Designing a nanobody against a DUF4258 protein from Chitinophaga caeni

An arginine sits among the leucines and isoleucines of a helical surface, a positive charge in largely hydrophobic company. That surface belongs to our target, a DUF4258 domain-containing protein from Chitinophaga caeni, and our binder is a nanobody. All the structures and effects we discuss are computed predictions, with no experiment behind them.

Here is the target: MKIIIMSIVVITCLNSGLYSQSMVQQQRIARKMMDTLGLTREKMKRIYNVNISLQELKYEARRQHTNIDSIQVLFQSIENRRDSLYRIIIADSVLFSTYKRKKVQLVSIE

And here is the starting nanobody: DVQLVESGGGLVQPGGSLRLSCAASESISGISMMAWYRQGPGEQRELVAVILKGGSTLYADSVKGRFTISRDNAKNMVYLLMSNLRPEDTAVYYCNRNDFRPWGQGTQVTVSS

Computed backbone of the complex, before any changes:
Amino acid sequence: MKIIIMSIVVITCLNSGLYSQSMVQQQRIARKMMDTLGLTREKMKRIYNVNISLQELKYEARRQHTNIDSIQVLFQSIENRRDSLYRIIIADSVLFSTYKRKKVQLVSIE
Amino acid sequence: DVQLVESGGGLVQPGGSLRLSCAASESISGISMMAWYRQGPGEQRELVAVILKGGSTLYADSVKGRFTISRDNAKNMVYLLMSNLRPEDTAVYYCNRNDFRPWGQGTQVTVSS
Repeated sequence: MKIIIMSIVVITCLNSGLYSQSMVQQQRIARKMMDTLGLTREKMKRIYNVNISLQELKYEARRQHTNIDSIQVLFQSIENRRDSLYRIIIADSVLFSTYKRKKVQLVSIE
Repeated sequence: DVQLVESGGGLVQPGGSLRLSCAASESISGISMMAWYRQGPGEQRELVAVILKGGSTLYADSVKGRFTISRDNAKNMVYLLMSNLRPEDTAVYYCNRNDFRPWGQGTQVTVSS
């Protein structure tokens, strides 16, 4: 697993999540997920709502902790939760496997 | 740093209902998500239900249509209403806001076959 890569992506998203720019970025990620996986618009909206909630959890983790190692552990836990929630929304084992393989590309900026 | 305590479990017959409660030590109105998990005998802990800050809910396929998660921000409570219970729902149920540790003691639900 590319845990280091996922941690870098998570940190980047957290830095940009303090303003409305972060909401736009989370919407772009949800749209990229829809386009790449062929999801319905309803599933894309549910992914967006999850993305916003997960970003709030990352903000809470950074506010309550100053140790970078502790923050990294919490961020990995949040990414594990992303996978669980996305599995429920996608509801297709083949598409979920595709998401897992392409996760870094899909949940990064671009 | 919010403490969460689960309660409401018990022994119930198949087809029965239970409501689990999760009492929070602090306000939950600002918390982005709350979740119920369960762990059956010899199994890994699995996500059962999630409620987001805006009220949207998500359910594992195994419980969809039978379980309902809800929150009462005024009472700092999260609930899991379980209906039409089956033996495979037998597990220790945990409330948590993410996969953060430590987990609480949980509350045992036993559905007799």

We number each chain sequentially, without an antibody scheme, which makes that arginine R81. At the start, binder Y37 hydrogen-bonds to it, N98 rests against it and D99 forms a salt bridge with it. Binder M33, L47, V50 and L58 gather around target L85, while binder K53 and R97 pair with target E56 and E60, respectively. This is our first working design, and each variant is made from, and compared with, the working design of the moment.

We begin with D99W+F100H, which is predicted to weaken binding. The tryptophan lies against target L57, L74, S77 and I78 but gives up the salt bridge to R81, while the histidine touches L74 as the phenylalanine does. The cost may come from the missing charge pair, from a more polar ring against leucine, or from both.

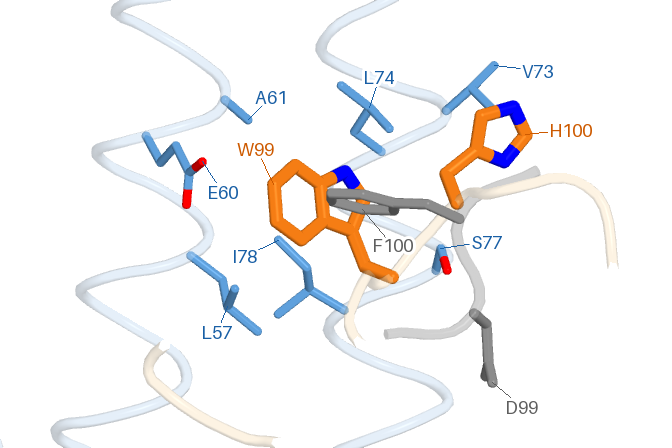
D99W+F100H near target L57, L74, S77 and I78, with old side chains gray, new ones orange and target residues blue. Here and below, any dashes link polar atoms that lie close in one sampled model; the discussion ignores those that don't recur across predictions.

Y59L+D99G is a poorer predicted binder. Binder residue 59 only grazes target I88, whether tyrosine or leucine. Glycine at 99 loses the salt bridge to target R81 and has no side chain to offer in its place, which seems the likelier cause, although the two substitutions are not separated.

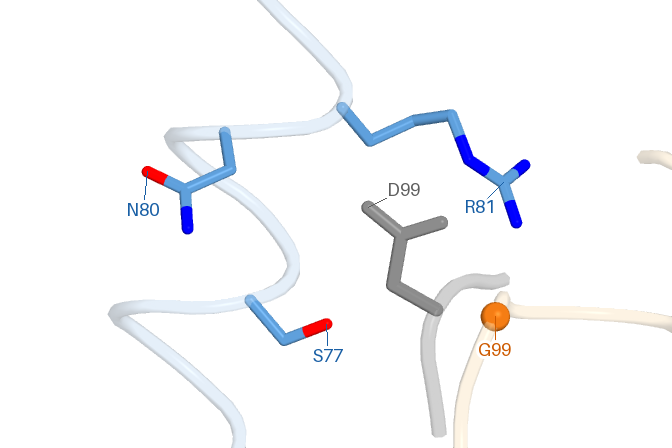
D99G beside target S77, N80 and R81.

With M33V, predicted affinity decreases sharply. The methionine in CDR1 reaches target S53, L54, L57, R81 and L85, spanning the middle of the site. With valine, the nanobody cannot be placed reliably on the target. A short, branched side chain probably cannot cover the same ground as a long, flexible one.

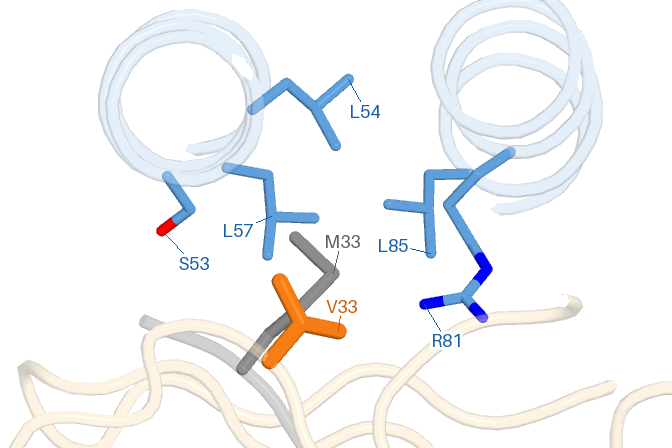
M33V with target S53, L54, L57, R81 and L85.

L58H is predicted to be severely damaging. The leucine in CDR2 nestles against target L85, I88 and I89, and the histidine variant yields no trustworthy arrangement of the complex. We can only infer that a rigid, polar ring fits poorly against these aliphatic side chains.

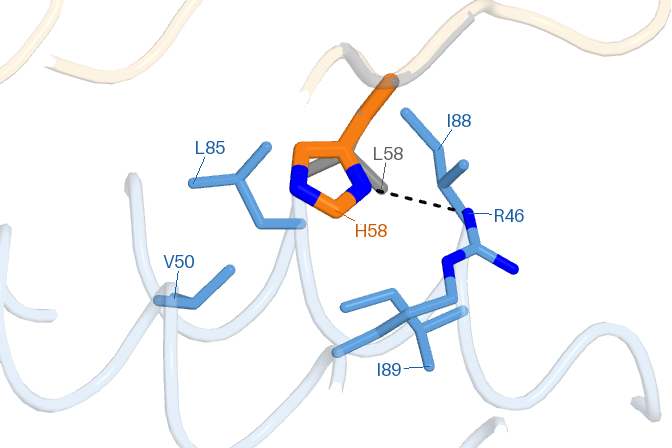
L58H among target R46, V50, L85, I88 and I89.

Next comes S32D+K53V, and predicted affinity decreases. The serine's hydrogen bond to the backbone of target S53 gives way to an aspartate close to target E60, where repulsion is plausible. The valine touches target S53 and hydrogen-bonds to it through the backbone, but cannot replace the lysine's salt bridge to target E56. Both substitutions make the binder more negative opposite an acidic patch.

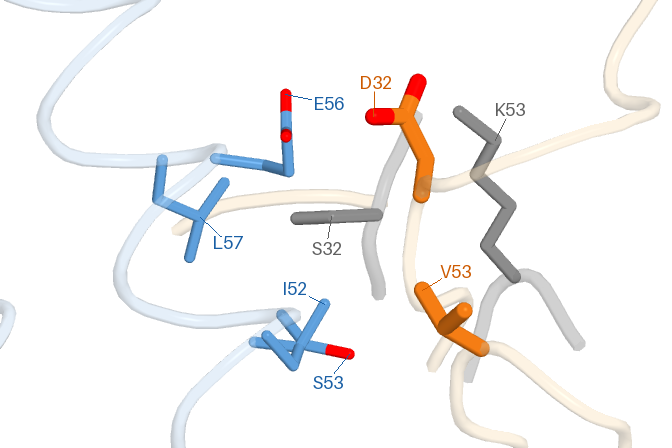
S32D+K53V facing target I52, S53, E56 and L57.

L52R+N98K is a far poorer predicted binder. In the working design, binder L52 leans on target N49 and V50, and binder N98 on target R81. The variant has no dependable docking geometry. Long, positive side chains may be unwelcome near target R46 and R81, but we cannot assign the loss to either one.

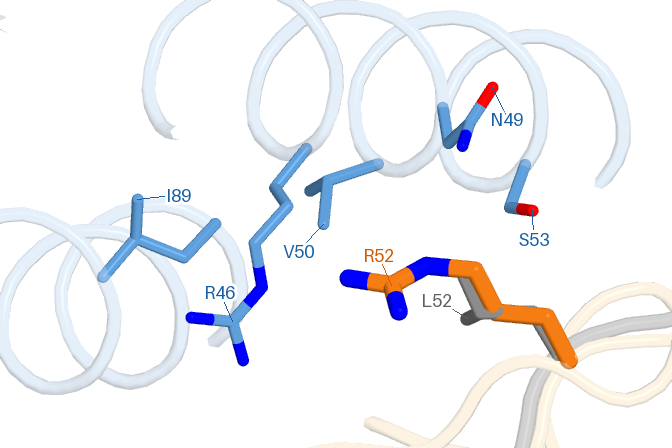
L52R, overlaid on the working design's pose, near target R46, N49, V50, S53 and I89.

L52T on its own is predicted to weaken binding greatly. Again the complex is too uncertain for us to read new contacts. Threonine is shorter and more polar than leucine, so this result and the previous one suggest that target N49 and V50 suit a medium-sized hydrophobic partner.

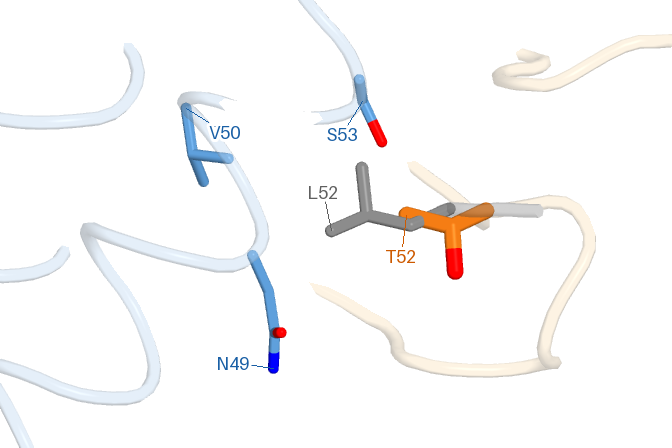
L52T beside target N49, V50 and S53.

For S32N, predicted affinity decreases steeply. The serine fits against target S53 and E56 and hydrogen-bonds to the backbone of S53, whereas with asparagine no convincing binding mode emerges. Asparagine can also make hydrogen bonds, so its size or geometry is the more likely problem this close to the helix.

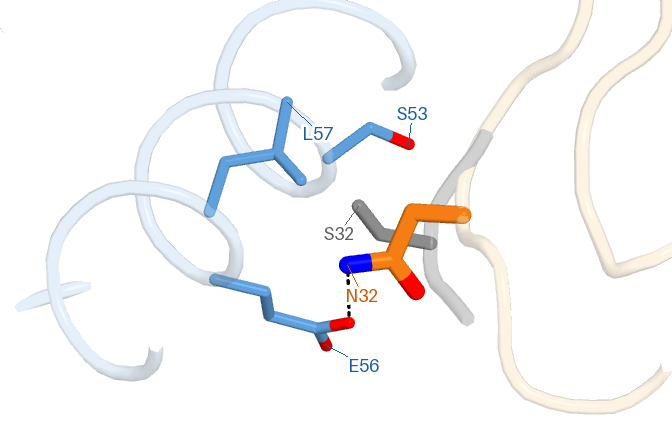
S32N next to target S53, E56 and L57.

S56E+F100W is predicted to strengthen binding. Where the serine only brushes target N49, the glutamate hydrogen-bonds to it and lies along target R46, forming a salt bridge. In CDR3, the larger ring of tryptophan keeps the contact with target L74 and extends to S77 and I78. Either the charge pair or the broader packing could be responsible, and both substitutions enter the working design.

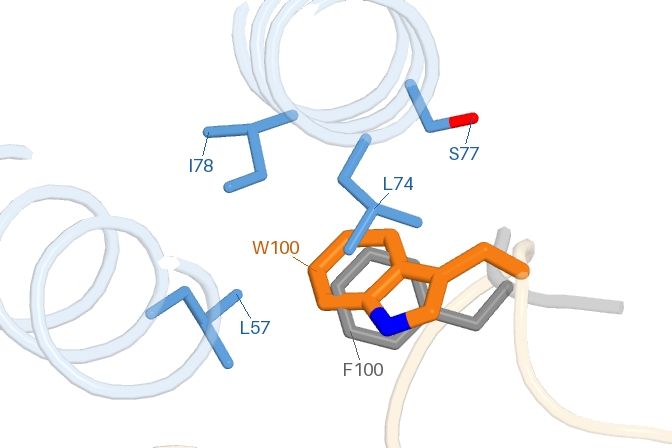
F100W with target L57, L74, S77 and I78.

Y59Q is predicted to be tolerated, with essentially no change. Tyrosine and glutamine both make only glancing contact with target I88, as we might expect at the rim of an interface. The working design keeps its tyrosine.

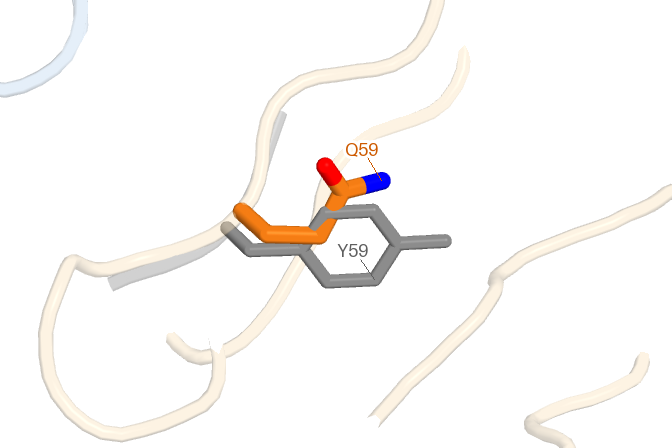
Y59Q, with no target residue near enough to be drawn.

With L58E+N96S, predicted affinity increases. The glutamate gives up the leucine's contact with target I88, but touches L85 and I89 and forms a salt bridge with R46. Unlike histidine, it offers a flexible stem and a negative tip, which may suit hydrophobic residues bordered by an arginine. The serine hydrogen-bonds to target R81, where the asparagine has no consistent partner.

Other contacts shift too. Binder E56 lets go of target R46 and N49, while binder S32 gains a backbone hydrogen bond to target S53, and binder Y37 and L47 settle against target R81 and L85, respectively. We carry both substitutions forward without dividing the credit.

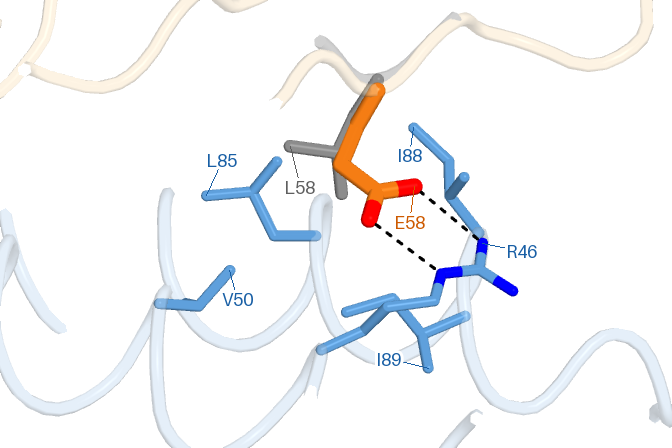
L58E among target R46, V50, L85, I88 and I89.

A35E+W100D is predicted to be highly damaging. The glutamate adds a salt bridge to target R81, which the alanine does not steadily touch. But the tryptophan, by now covering target L57, E60, A61, L74 and I78, becomes an aspartate that scarcely reaches H65 and L74. Binder M33, Y37 and L47 also lose some packing. Uncovering the hydrophobic patch probably outweighs the new charge pair, though the glutamate may itself crowd its neighbors.

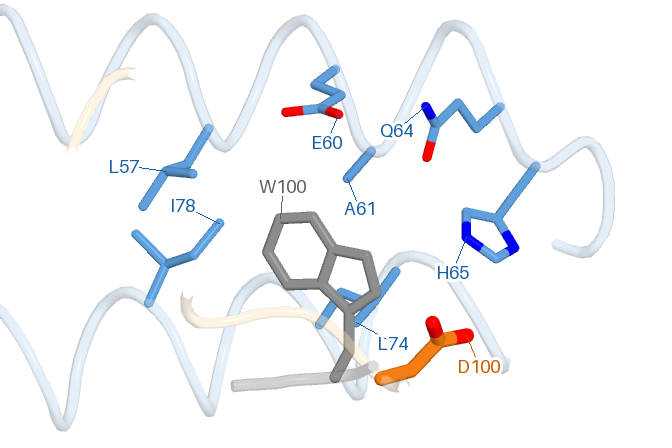
W100D near target L57, E60, A61, H65, L74 and I78.

K53P+D99Q is predicted to weaken binding. The salt bridges to target E56 and R81 both disappear, and the replacements make only marginal contact. Binder S32 also loses its hydrogen bonds and packing with target S53, perhaps because proline reshapes the adjacent loop.

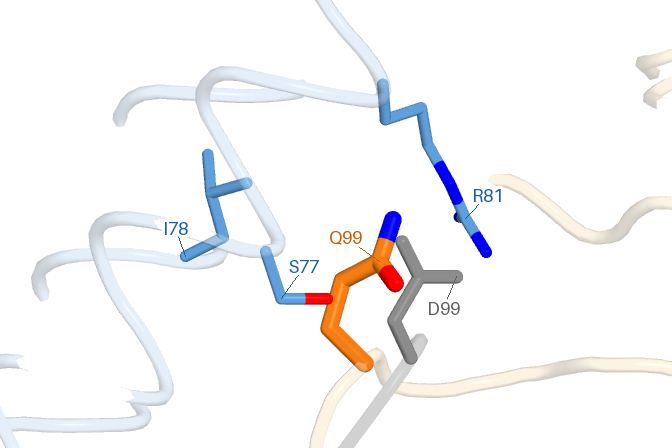
D99Q beside target S77, I78 and R81.

At the same positions, K53N+D99T leaves predicted affinity about level. The same two salt bridges go, and the asparagine finds no lasting partner. Threonine, however, keeps the hydrogen bond that aspartate makes to target S77 and fits against S77, I78 and R81. Compact packing can apparently make up for lost charge pairs here. The working design is unchanged.

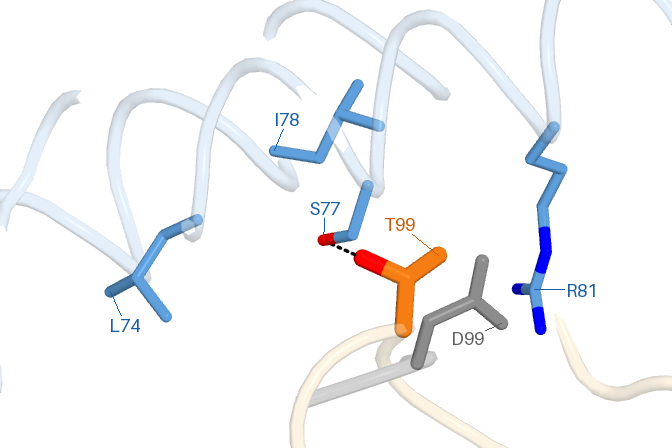
D99T with target L74, S77, I78 and R81.

R101S is predicted to be roughly neutral. The arginine's salt bridge to target E60 is lost, and the serine makes no steady contact. That charge pair seems to contribute little, possibly because water competes well for both partners. The substitution is not carried forward.

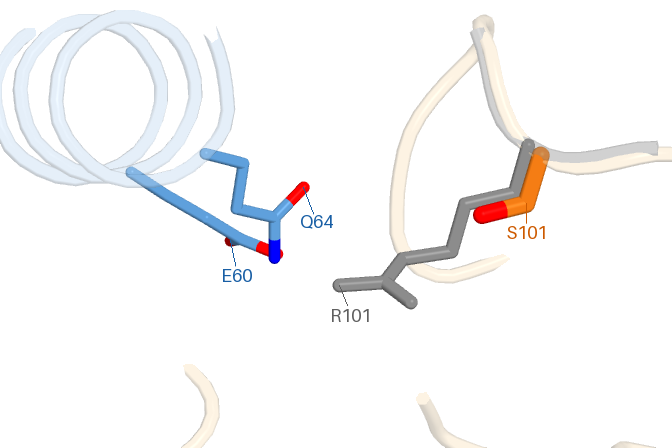
R101S near target E60 and Q64.

D99P gives a better predicted binder. Proline surrenders the hydrogen bond to target S77 and the salt bridge to R81, and instead presses against L57, S77, I78 and R81. Binder N98 gains a hydrogen bond to target E60, while binder Y37 loses its packing against R81. Alongside glycine, glutamine, tryptophan and threonine, this suggests that a compact, snug side chain matters more than charge. Proline may also steady CDR3, and it joins the working design.

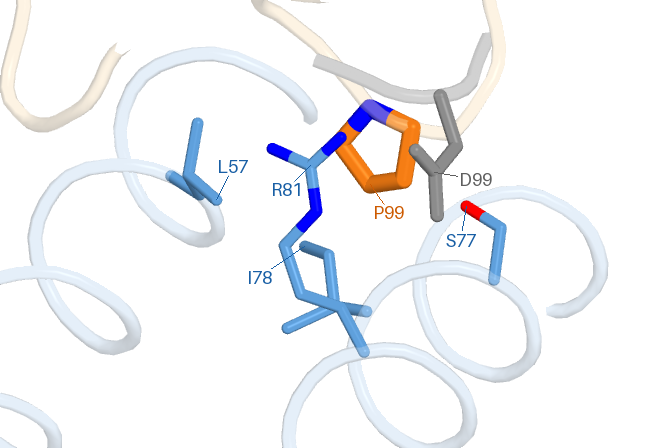
D99P with target L57, S77, I78 and R81.

With E58A, predicted affinity decreases. Alanine touches target I88 but loses the salt bridge to R46 and the contact with I89. Binder E56 regains its hydrogen bond to target N49, evidently without making up the difference. Because this substitution stands alone, it supports a contribution from the glutamate itself.

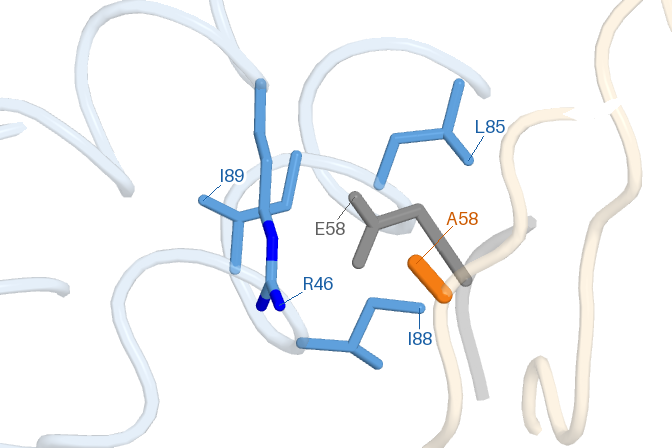
E58A beside target R46, L85, I88 and I89.

S32N+S96R is predicted to be damaging. The asparagine still touches target S53 and E56, but both hydrogen bonds to S53 are gone. At binder position 96, a hydrogen bond to target R81 is replaced by two positive charges side by side. Binder M33 also slips off target L54 and L57, and binder L52 off target V50. Either substitution could drive this loosening.

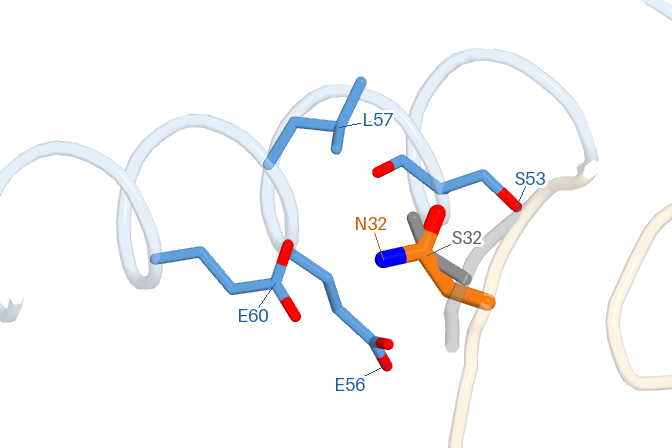
S32N facing target S53, E56, L57 and E60.

The best design overall therefore carries S56E+L58E+N96S+D99P+F100W. It is a far better predicted binder than the starting nanobody, and its interface is modelled with confidence.

Here is its sequence: DVQLVESGGGLVQPGGSLRLSCAASESISGISMMAWYRQGPGEQRELVAVILKGGETEYADSVKGRFTISRDNAKNMVYLLMSNLRPEDTAVYYCSRNPWRPWGQGTQVTVSS

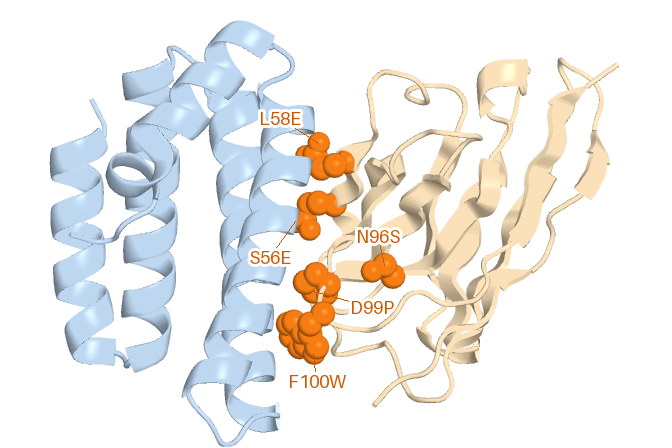
The final complex, with the target pale blue, the binder pale orange and the side chains that differ from the start as orange spheres.

So what does this target want? The predictions favor hydrophobic cover along its helices: a long, flexible M33 in the binder's center, L52 against target N49 and V50, and a compact P99 beside a broad aromatic W100 over target L57, L74 and I78. They favor small hydrogen-bonding side chains at binder positions 32 and 96, facing target S53 and R81, although the serine at 96 is never tested alone. At binder position 58, they favor a glutamate that reaches target R46.

The predictions argue against shortening binder residues 33 or 52, enlarging 32, placing histidine at 58 and, on the evidence of paired substitutions, putting an acid at 100 or adding positive charge beside target R81. Salt bridges are best judged one at a time: the one from binder position 58 appears useful, the one from 101 appears dispensable, and at 99 the predictions prefer close packing.